Client: The site on MraZ, a bacterial transcriptional regulator, here from unclassified Lachnospiraceae, mixes acidic and basic side chains with exposed hydrophobic ones, largely on helices. How should an antibody Fv meet such a surface?
Target sequence: MALSMFGEYFHNVDAKGRLSVPAKFRDILGSVVVISIDPDGCLRIYSSEKWDEVITRMAETIPTSTPKGRKLFRYFTSKASTCELDSQGRIIIPPSLRQHAGITKEVVVVGSGEKAEVWDKKRYEEMFADMEEDSVVSDLIEEYGLNF
Starting Fv: VH: EVQLVESGAEVKKPGASVKVSCKASGYTFAEYFIHWVRQAPGQRLEWMGWILPGYDTTKYSQKFQDRVTITRDTSASTAYMELSSLRSEDTAIYYCAREGRTKKKKGKPSKPLGLAYWGQGTLVTVSS VL: QSALTQPASVSGSPGQSITISCTGTSSDIGRYYSVSWFQQHPGKAPKLMLYDDSKRPSGVSSRFSGSKSGNTASLTISGLQAEDEADYYCSSRLVGFMTVFGGGTKLTVL

This is the structural model for those sequences.
Amino acid sequence: MALSMFGEYFHNVDAKGRLSVPAKFRDILGSVVVISIDPDGCLRIYSSEKWDEVITRMAETIPTSTPKGRKLFRYFTSKASTCELDSQGRIIIPPSLRQHAGITKEVVVVGSGEKAEVWDKKRYEEMFADMEEDSVVSDLIEEYGLNF
Amino acid sequence: EVQLVESGAEVKKPGASVKVSCKASGYTFAEYFIHWVRQAPGQRLEWMGWILPGYDTTKYSQKFQDRVTITRDTSASTAYMELSSLRSEDTAIYYCAREGRTKKKKGKPSKPLGLAYWGQGTLVTVSS
Amino acid sequence: QSALTQPASVSGSPGQSITISCTGTSSDIGRYYSVSWFQQHPGKAPKLMLYDDSKRPSGVSSRFSGSKSGNTASLTISGLQAEDEADYYCSSRLVGFMTVFGGGTKLTVL
Repeated sequence: MALSMFGEYFHNVDAKGRLSVPAKFRDILGSVVVISIDPDGCLRIYSSEKWDEVITRMAETIPTSTPKGRKLFRYFTSKASTCELDSQGRIIIPPSLRQHAGITKEVVVVGSGEKAEVWDKKRYEEMFADMEEDSVVSDLIEEYGLNF
Repeated sequence: EVQLVESGAEVKKPGASVKVSCKASGYTFAEYFIHWVRQAPGQRLEWMGWILPGYDTTKYSQKFQDRVTITRDTSASTAYMELSSLRSEDTAIYYCAREGRTKKKKGKPSKPLGLAYWGQGTLVTVSS
Repeated sequence: QSALTQPASVSGSPGQSITISCTGTSSDIGRYYSVSWFQQHPGKAPKLMLYDDSKRPSGVSSRFSGSKSGNTASLTISGLQAEDEADYYCSSRLVGFMTVFGGGTKLTVL
């Protein structure tokens, strides 16, 4: 069982697009990672092994007989980028991926189990702002029947 | 039973192109990468690229990307490797290969097991 | 693309154990990349002997074992037999199923 990534880490992306990967995630992610798009407007960071699992899952799931299915597969694979961590644990996020995620400077790196997510800090705060309002979280916990 | 059967040996002149075929059987052709690997006489194995046939998606080694084209015919369950602008140093055995996979577990994709299945190899000789 | 480094040759007597090394960098070996080992007899296609650093496909003798430490993978053949005489290649599966091979090691059995 691979270790899971959790937590929020507040970092900056510098002018060259460099982002420090949280130290707690580096052993899980390894020295070469894949940065991909997320439909919710963030970036995903996968280890090399996990990215190969993602490709395999898509190949086993997305139908090849339809133009829509082939387009979806190509979209995700063509928008992914391989990045090496430098000796200080930093990656360079390509400009096109920063543009997709609206990243300028301040980001939140979020562990979400088997991947990490990179959010523009403003987008992150806006995306989850309503979760801290009166009873929203407790209502959702009850709605889904969650027991902690 | 997974099988990969390649086309026969070829003799080519410098500057020509060669197209090697790899006919697959015993599995769902569209779902698995087909890799191409060559081996010059007395030399190491060199990876050239792969195709994922269901999506017609390819990846090439930097060394070969300007001269190699990998294609497929899904109705014939056949992959092809075409190498253009042949030189004498392209004399080699050209293999196709497919990865093995674990059995699928609930909610998880199969895992690749290395290049378990190989064609018999196609000798391409480039001489004047 | 860089080749992984293997010794050019190794030798052993029947019954001995031998080890073949395969060294790369953190970008092509290391703990996050799957290493495979292939045996190749003259005139034949490579045969997969080990995958995922140390796992054997069905039908491969338990005399073949593998390990990986740092940026070095190792193939160990115990109880060496005459038919083990062959060329041995390591490979690493890089991100996106790209592949790099080692330079190969000729094993001679005395």

Consultant: It has to cover greasy groups without stranding charged ones away from water. All structures and binding changes here come from computation, not measurement. Numbering runs sequentially along each chain; antibody residues carry VH or VL, and all others belong to MraZ. Each mutant is built on, and compared with, the working design, the best so far.

Client: What happens with VH L52S? That CDR-H2 leucine rests against Ala59 and Phe73.

Consultant: Predicted affinity is lower, and the mutant has no reliable bound arrangement. Serine is probably too small and polar to cover those hydrophobic side chains.

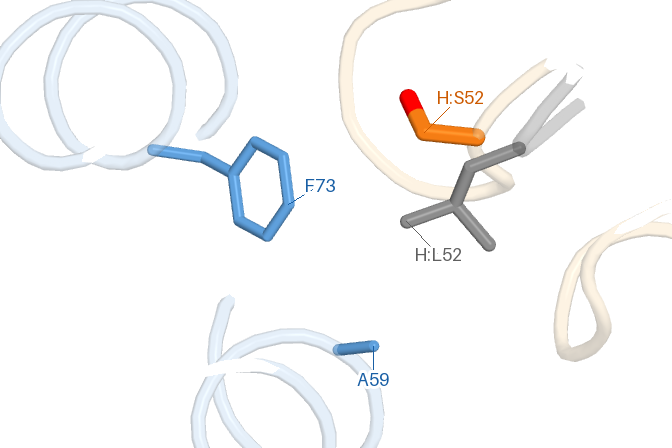
VH L52S near Ala59 and Phe73, overlaid on the earlier pose, with the old side chain gray, the new one orange and target residues blue. Each close-up shows one of several predicted models, with close polar atoms joined by dashes; the discussion ignores those that don't recur across predictions.

Client: And VL F97L, in CDR-L3, where the ring lies against Asp52 and Ile55?

Consultant: This lowers predicted affinity too, leaving the binding mode uncertain. Leucine stays hydrophobic, but may not reproduce the ring's broad, flat contact.

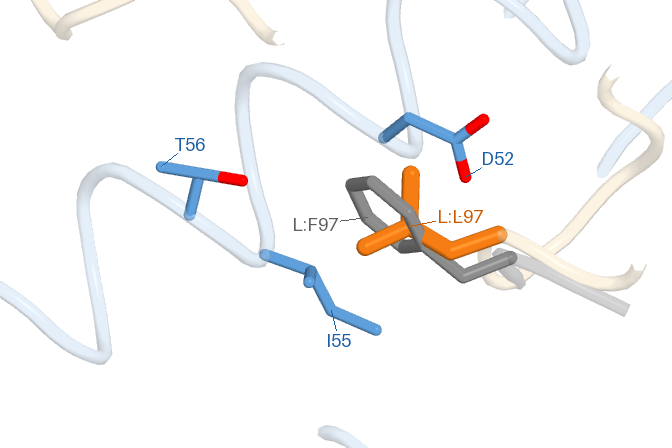
VL F97L with Asp52, Ile55 and Thr56.

Client: VH Tyr55, in CDR-H2, contacts Ala59, Ile62, Thr64, Arg70 and Phe73. It hydrogen-bonds to the backbone of Met58 and Ile62, and through its own backbone to Arg74. What about VH Y55K?

Consultant: The prediction is for lower affinity, with no dependable pose. A positive charge plausibly sits badly among hydrophobic groups and beside Arg70.

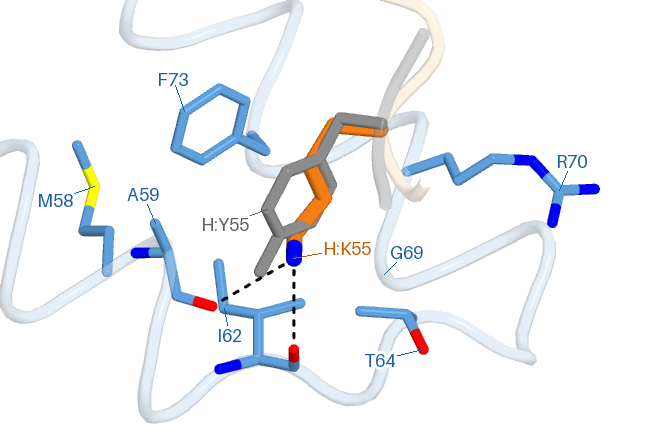
VH Y55K among Met58, Ala59, Ile62, Arg70 and Phe73.

Client: Nearby, VH Thr57 touches Phe73. How does VH T57K fare?

Consultant: Its predicted affinity is lower, and its placement is unclear. I suspect a long, charged side chain suits neither Phe73 nor the neighboring Arg74.

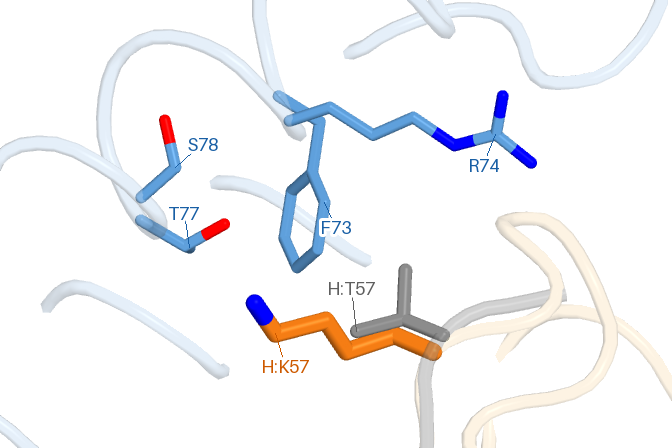
VH T57K with Phe73, Arg74, Thr77 and Ser78.

Client: VH Gly54 only grazes Thr64 and Arg70. What does VH G54W do?

Consultant: Predicted affinity drops, and no convincing complex emerges. Tryptophan may crowd the target's loop around Thr64, or CDR-H2 may need glycine's backbone freedom. The starting design still stands.

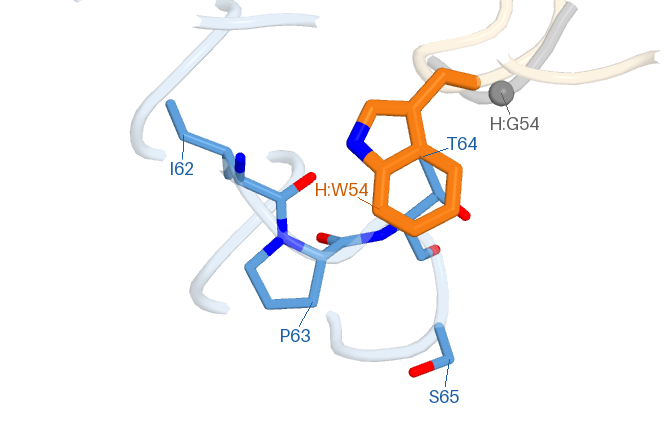
VH G54W, overlaid on the earlier pose, near Ile62, Pro63, Thr64 and Ser65.

Client: What about VH Y55L, replacing the tyrosine that lies against Ile62, Arg70 and Phe73 and bonds to the target's backbone?

Consultant: Predicted affinity is higher, so this becomes the working design. Leucine keeps contact with those side chains but makes none of the hydrogen bonds. VH Ala30 now reaches Thr64, while VL Tyr32 and VL Tyr33 stop resting against Asp27 and Val32, respectively. Hydrophobic fit seems to matter more here than tyrosine's polar bonds.

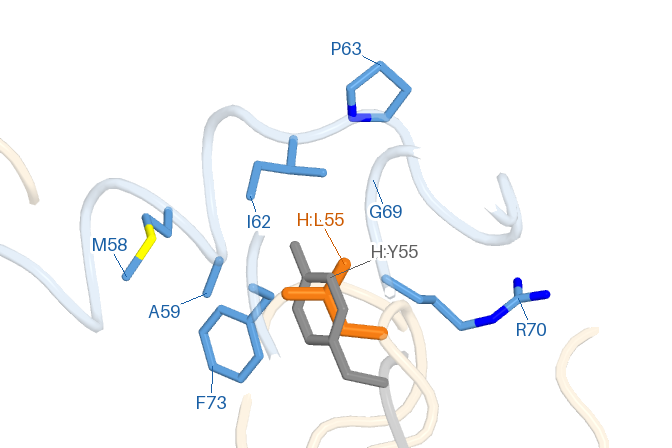
VH Y55L with Met58, Ala59, Ile62, Arg70 and Phe73.

Client: Take VH L52M + VL S27K + VL Y32N. The leucine meets Ala59 and Phe73; in CDR-L1, the serine brushes Val32 and Glu84, and the tyrosine skims Glu49.

Consultant: Together they give lower predicted affinity. With no trustworthy pose and the substitutions made at once, I cannot assign the loss to any one.

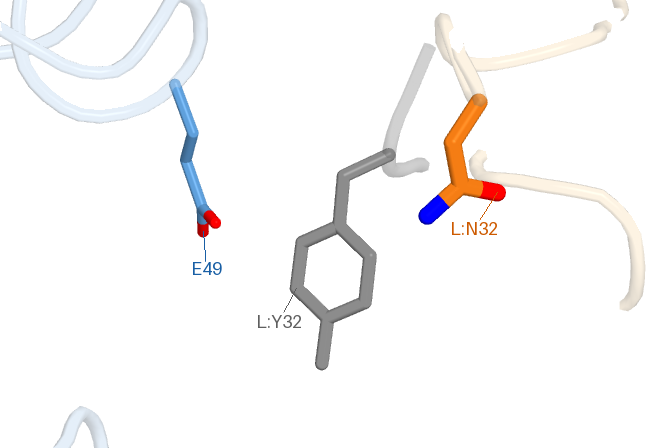
VL Y32N near Glu49, overlaid on the earlier pose.

Client: And VH L55E, where leucine now contacts Ile62, Arg70 and Phe73?

Consultant: Predicted affinity is far lower, and the Fv finds no well-defined position. Glutamate could in principle pair with Arg70, but shielding its charge from water probably costs too much. Neither charge tried suits this pocket.

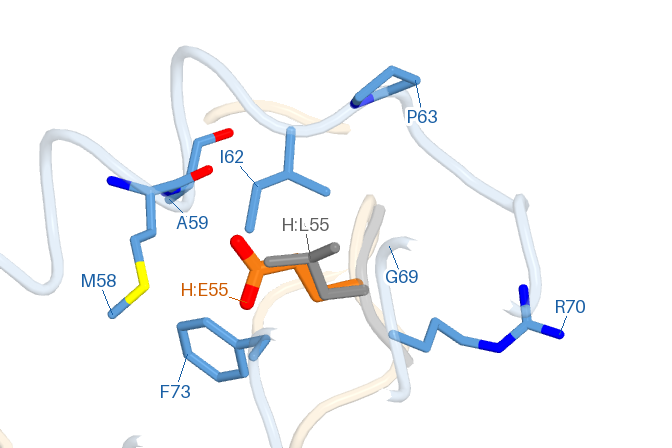
VH L55E, overlaid on the earlier pose, among Ala59, Ile62, Arg70 and Phe73.

Client: VL Ser27 has just a glancing contact with Val32 and Glu84. What comes of VL S27T?

Consultant: Higher predicted affinity, and the threonine is carried forward. It only brushes Glu84, so the contacts do not explain the gain.

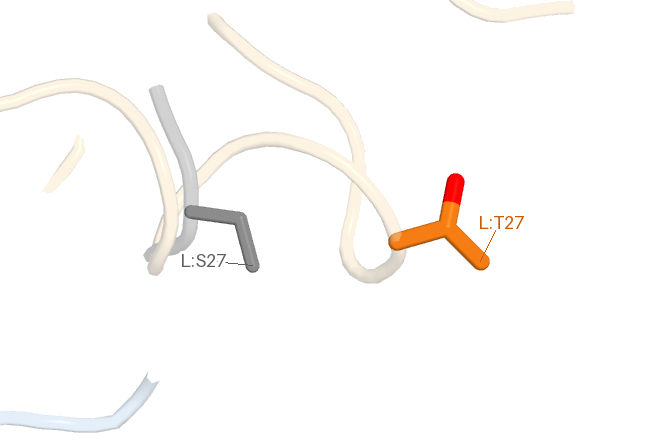
VL S27T, with the old binder overlaid on the new pose and no target residue close enough to draw.

Client: In this working design, VH Leu55 touches Ala59, Ile62, Arg70 and Phe73. How about VH L55F?

Consultant: Predicted affinity rises, and phenylalanine stays. It retains those contacts, adds Thr64, and makes a hydrogen bond from its backbone to Arg74. The ring likely fills the pocket more fully than leucine, without the cost of burying tyrosine's hydroxyl.

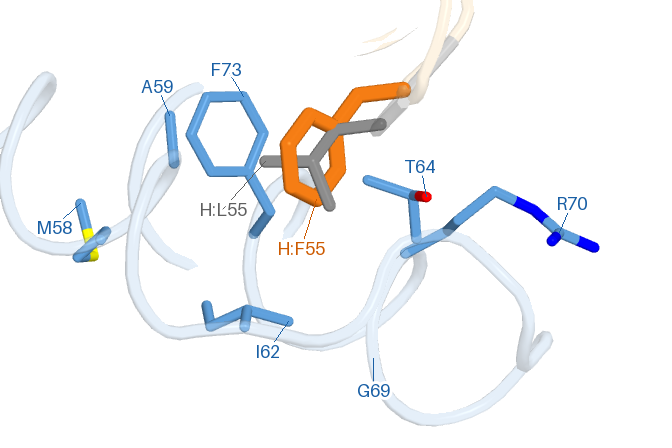
VH L55F with Ala59, Ile62, Thr64, Arg70 and Phe73.

Client: Next door is VH G54R, at the glycine that scarcely meets Thr64 and Arg70.

Consultant: That mutant has lower predicted affinity. Arginine hydrogen-bonds to the Ala59 backbone and leans on Thr64, but VH Phe55 loses its own Thr64 contact. As with tryptophan, added bulk may disturb how the loop sits.

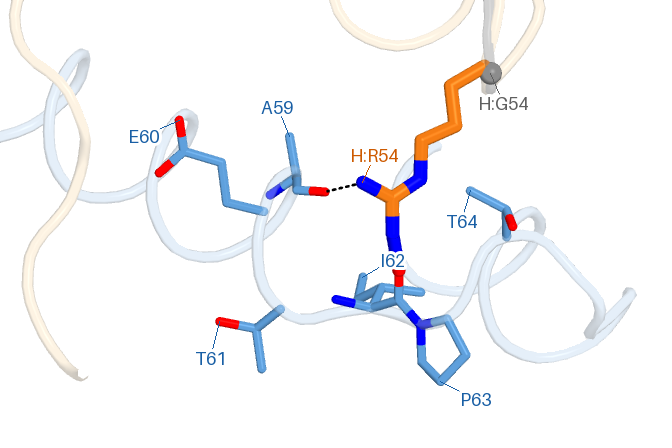
VH G54R beside Ala59, Glu60, Ile62 and Thr64.

Client: The backbone of VL Gly96, in CDR-L3, hydrogen-bonds to Asp52. What is the result of VL G96R?

Consultant: Affinity is predicted to be far lower, with no credible docking. Although Asp52 offers an opposite charge, the close backbone approach probably leaves no room for arginine.

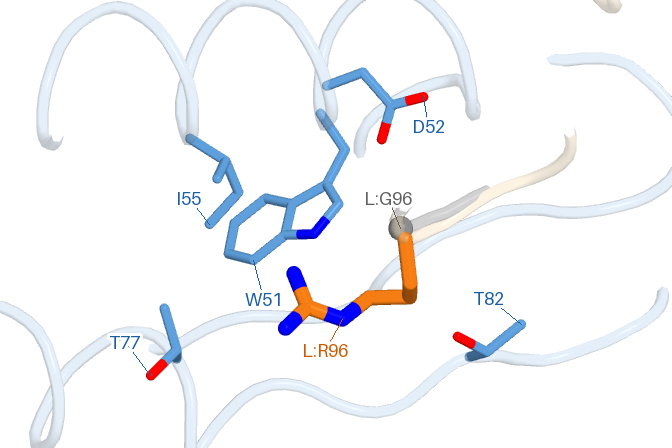
VL G96R, overlaid on the earlier pose, near Trp51, Asp52, Ile55 and Thr82.

Client: Its neighbor VL Val95 sits against Ser48. And VL V95L?

Consultant: Predicted affinity comes out lower. Leucine reaches Val34, Trp51 and Thr82 as well as Ser48, yet the bond from VL Gly96 to Asp52 disappears. The longer side chain may shift CDR-L3, costing more than the extra contact returns.

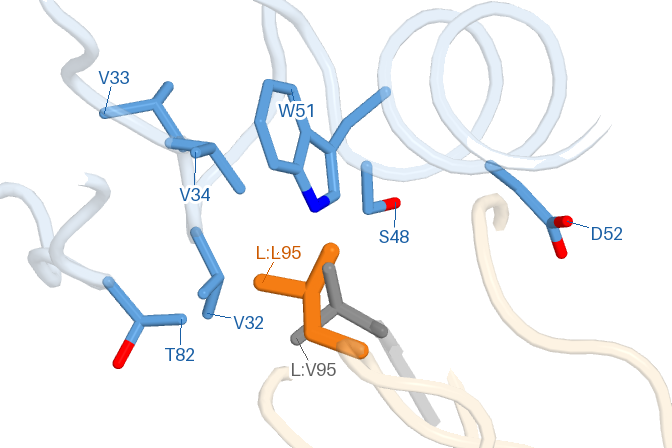
VL V95L with Val34, Ser48, Trp51, Asp52 and Thr82.

Client: Consider VH L52Y + VH G54A + VL F97W. At present the leucine touches Phe73, the glycine grazes Thr64 and Arg70, and the phenylalanine covers Asp52 and Ile55.

Consultant: The combination lowers predicted affinity. Tyrosine meets Ala59 instead of Phe73, alanine touches Thr64, and tryptophan hydrogen-bonds to Asp52 while staying against Ile55. Meanwhile VH Phe55 loses Thr64 and VL Gly96 loses its Asp52 bond. The larger residues may displace existing contacts, though none can be blamed individually.

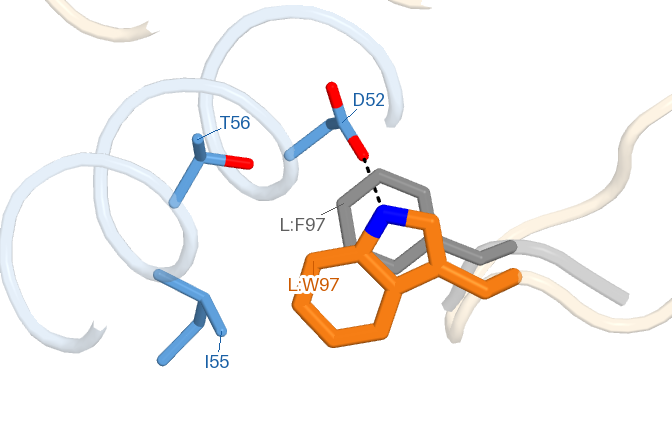
VL F97W with Asp52, Ile55 and Thr56.

Client: What of VH T57A + VH P109L + VL V95T? The threonine touches Phe73, the CDR-H3 proline lies along Glu53, Thr56 and Arg57, and the valine meets Ser48.

Consultant: Here predicted affinity is higher, and all three enter the working design. Alanine and leucine keep their predecessors' partners, while VL Thr95 holds the Ser48 contact and adds a hydrogen bond to it. A hydroxyl on a valine-sized side chain is a plausible benefit, but no substitution is tested alone.

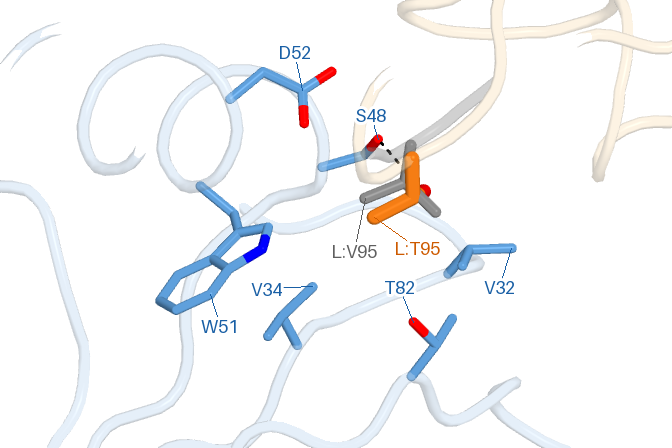
VL V95T with Val34, Ser48, Trp51, Asp52 and Thr82.

Client: How about VH F55I + VL T27A + VL F97Y? VH Phe55 contacts Ala59, Ile62, Thr64, Arg70 and Phe73; VL Thr27 now rests on Val32 and Glu84; VL Phe97 covers Asp52 and Ile55.

Consultant: Predicted affinity falls a long way, and the bound geometry is unresolved. Losing the ring in the pocket could contribute, as could the trimmed threonine or the added hydroxyl; their effects cannot be separated.

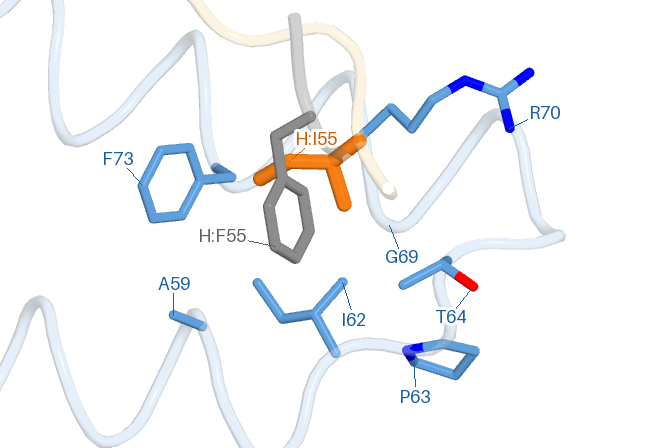
VH F55I among Ala59, Ile62, Thr64, Arg70 and Phe73.

Client: And VH L52I, for the leucine against Phe73?

Consultant: Lower predicted affinity, so leucine remains. Isoleucine still touches Phe73, and the contacts offer no explanation. Branching nearer the backbone might fit less well.

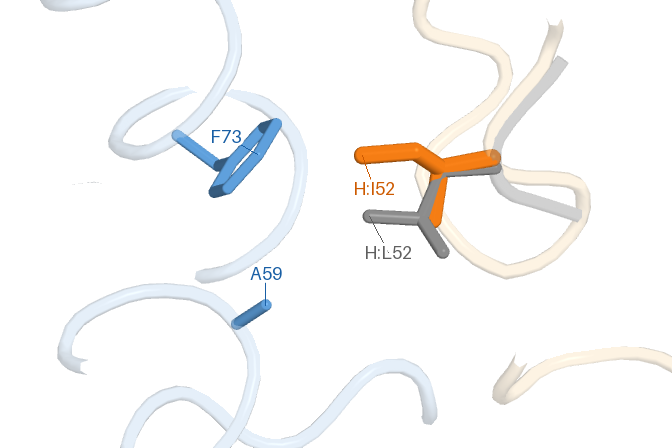
VH L52I with Ala59 and Phe73.

Client: Which design is best overall?

Consultant: The one carrying VH Y55F + VH T57A + VH P109L + VL S27T + VL V95T. Its predicted affinity is far higher than the starting design's, although confidence in the modelled interface is only moderate.
Final Fv: VH: EVQLVESGAEVKKPGASVKVSCKASGYTFAEYFIHWVRQAPGQRLEWMGWILPGFDATKYSQKFQDRVTITRDTSASTAYMELSSLRSEDTAIYYCAREGRTKKKKGKLSKPLGLAYWGQGTLVTVSS VL: QSALTQPASVSGSPGQSITISCTGTSTDIGRYYSVSWFQQHPGKAPKLMLYDDSKRPSGVSSRFSGSKSGNTASLTISGLQAEDEADYYCSSRLTGFMTVFGGGTKLTVL

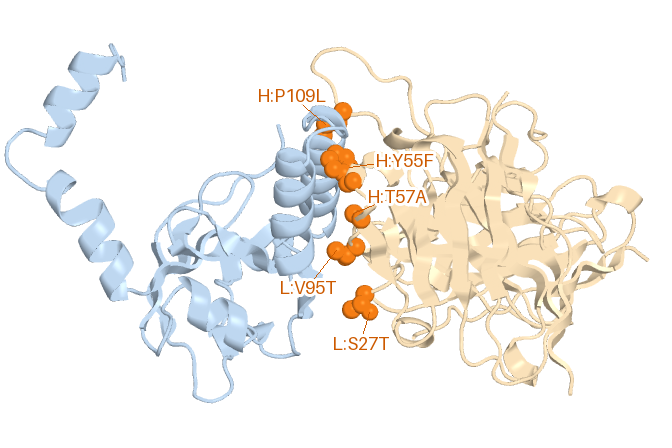
The final complex, with MraZ pale blue, the Fv pale orange and side chains that differ from the start as orange spheres.

Client: So what does this target want from a binder?

Consultant: The predictions favor an uncharged, hydrophobic residue at VH 55, with phenylalanine the best tried, in the pocket of Ala59, Ile62, Thr64, Arg70 and Phe73. Around it they favor VH Leu52 against Phe73, glycine at VH 54, and a small residue at VH 57.

On the light chain, they favor VL Phe97 over Asp52 and Ile55, VL Gly96 with its backbone bond to Asp52, and threonine at VL 27. VL Thr95 at Ser48 and VH Leu109 along Glu53, Thr56 and Arg57 belong to the best design, but like VH Ala57 are supported only as a group. Polar contacts complete the modelled interface, including VH Ser110 with Glu60 and CDR-L1 with Asp27, Ile28 and Ser31.

The predictions argue against charge at VH 55, lysine at VH 57, bulk at either glycine, and extra length at VL 95. On this surface, a new contact seems worth little if it dislodges one already in place.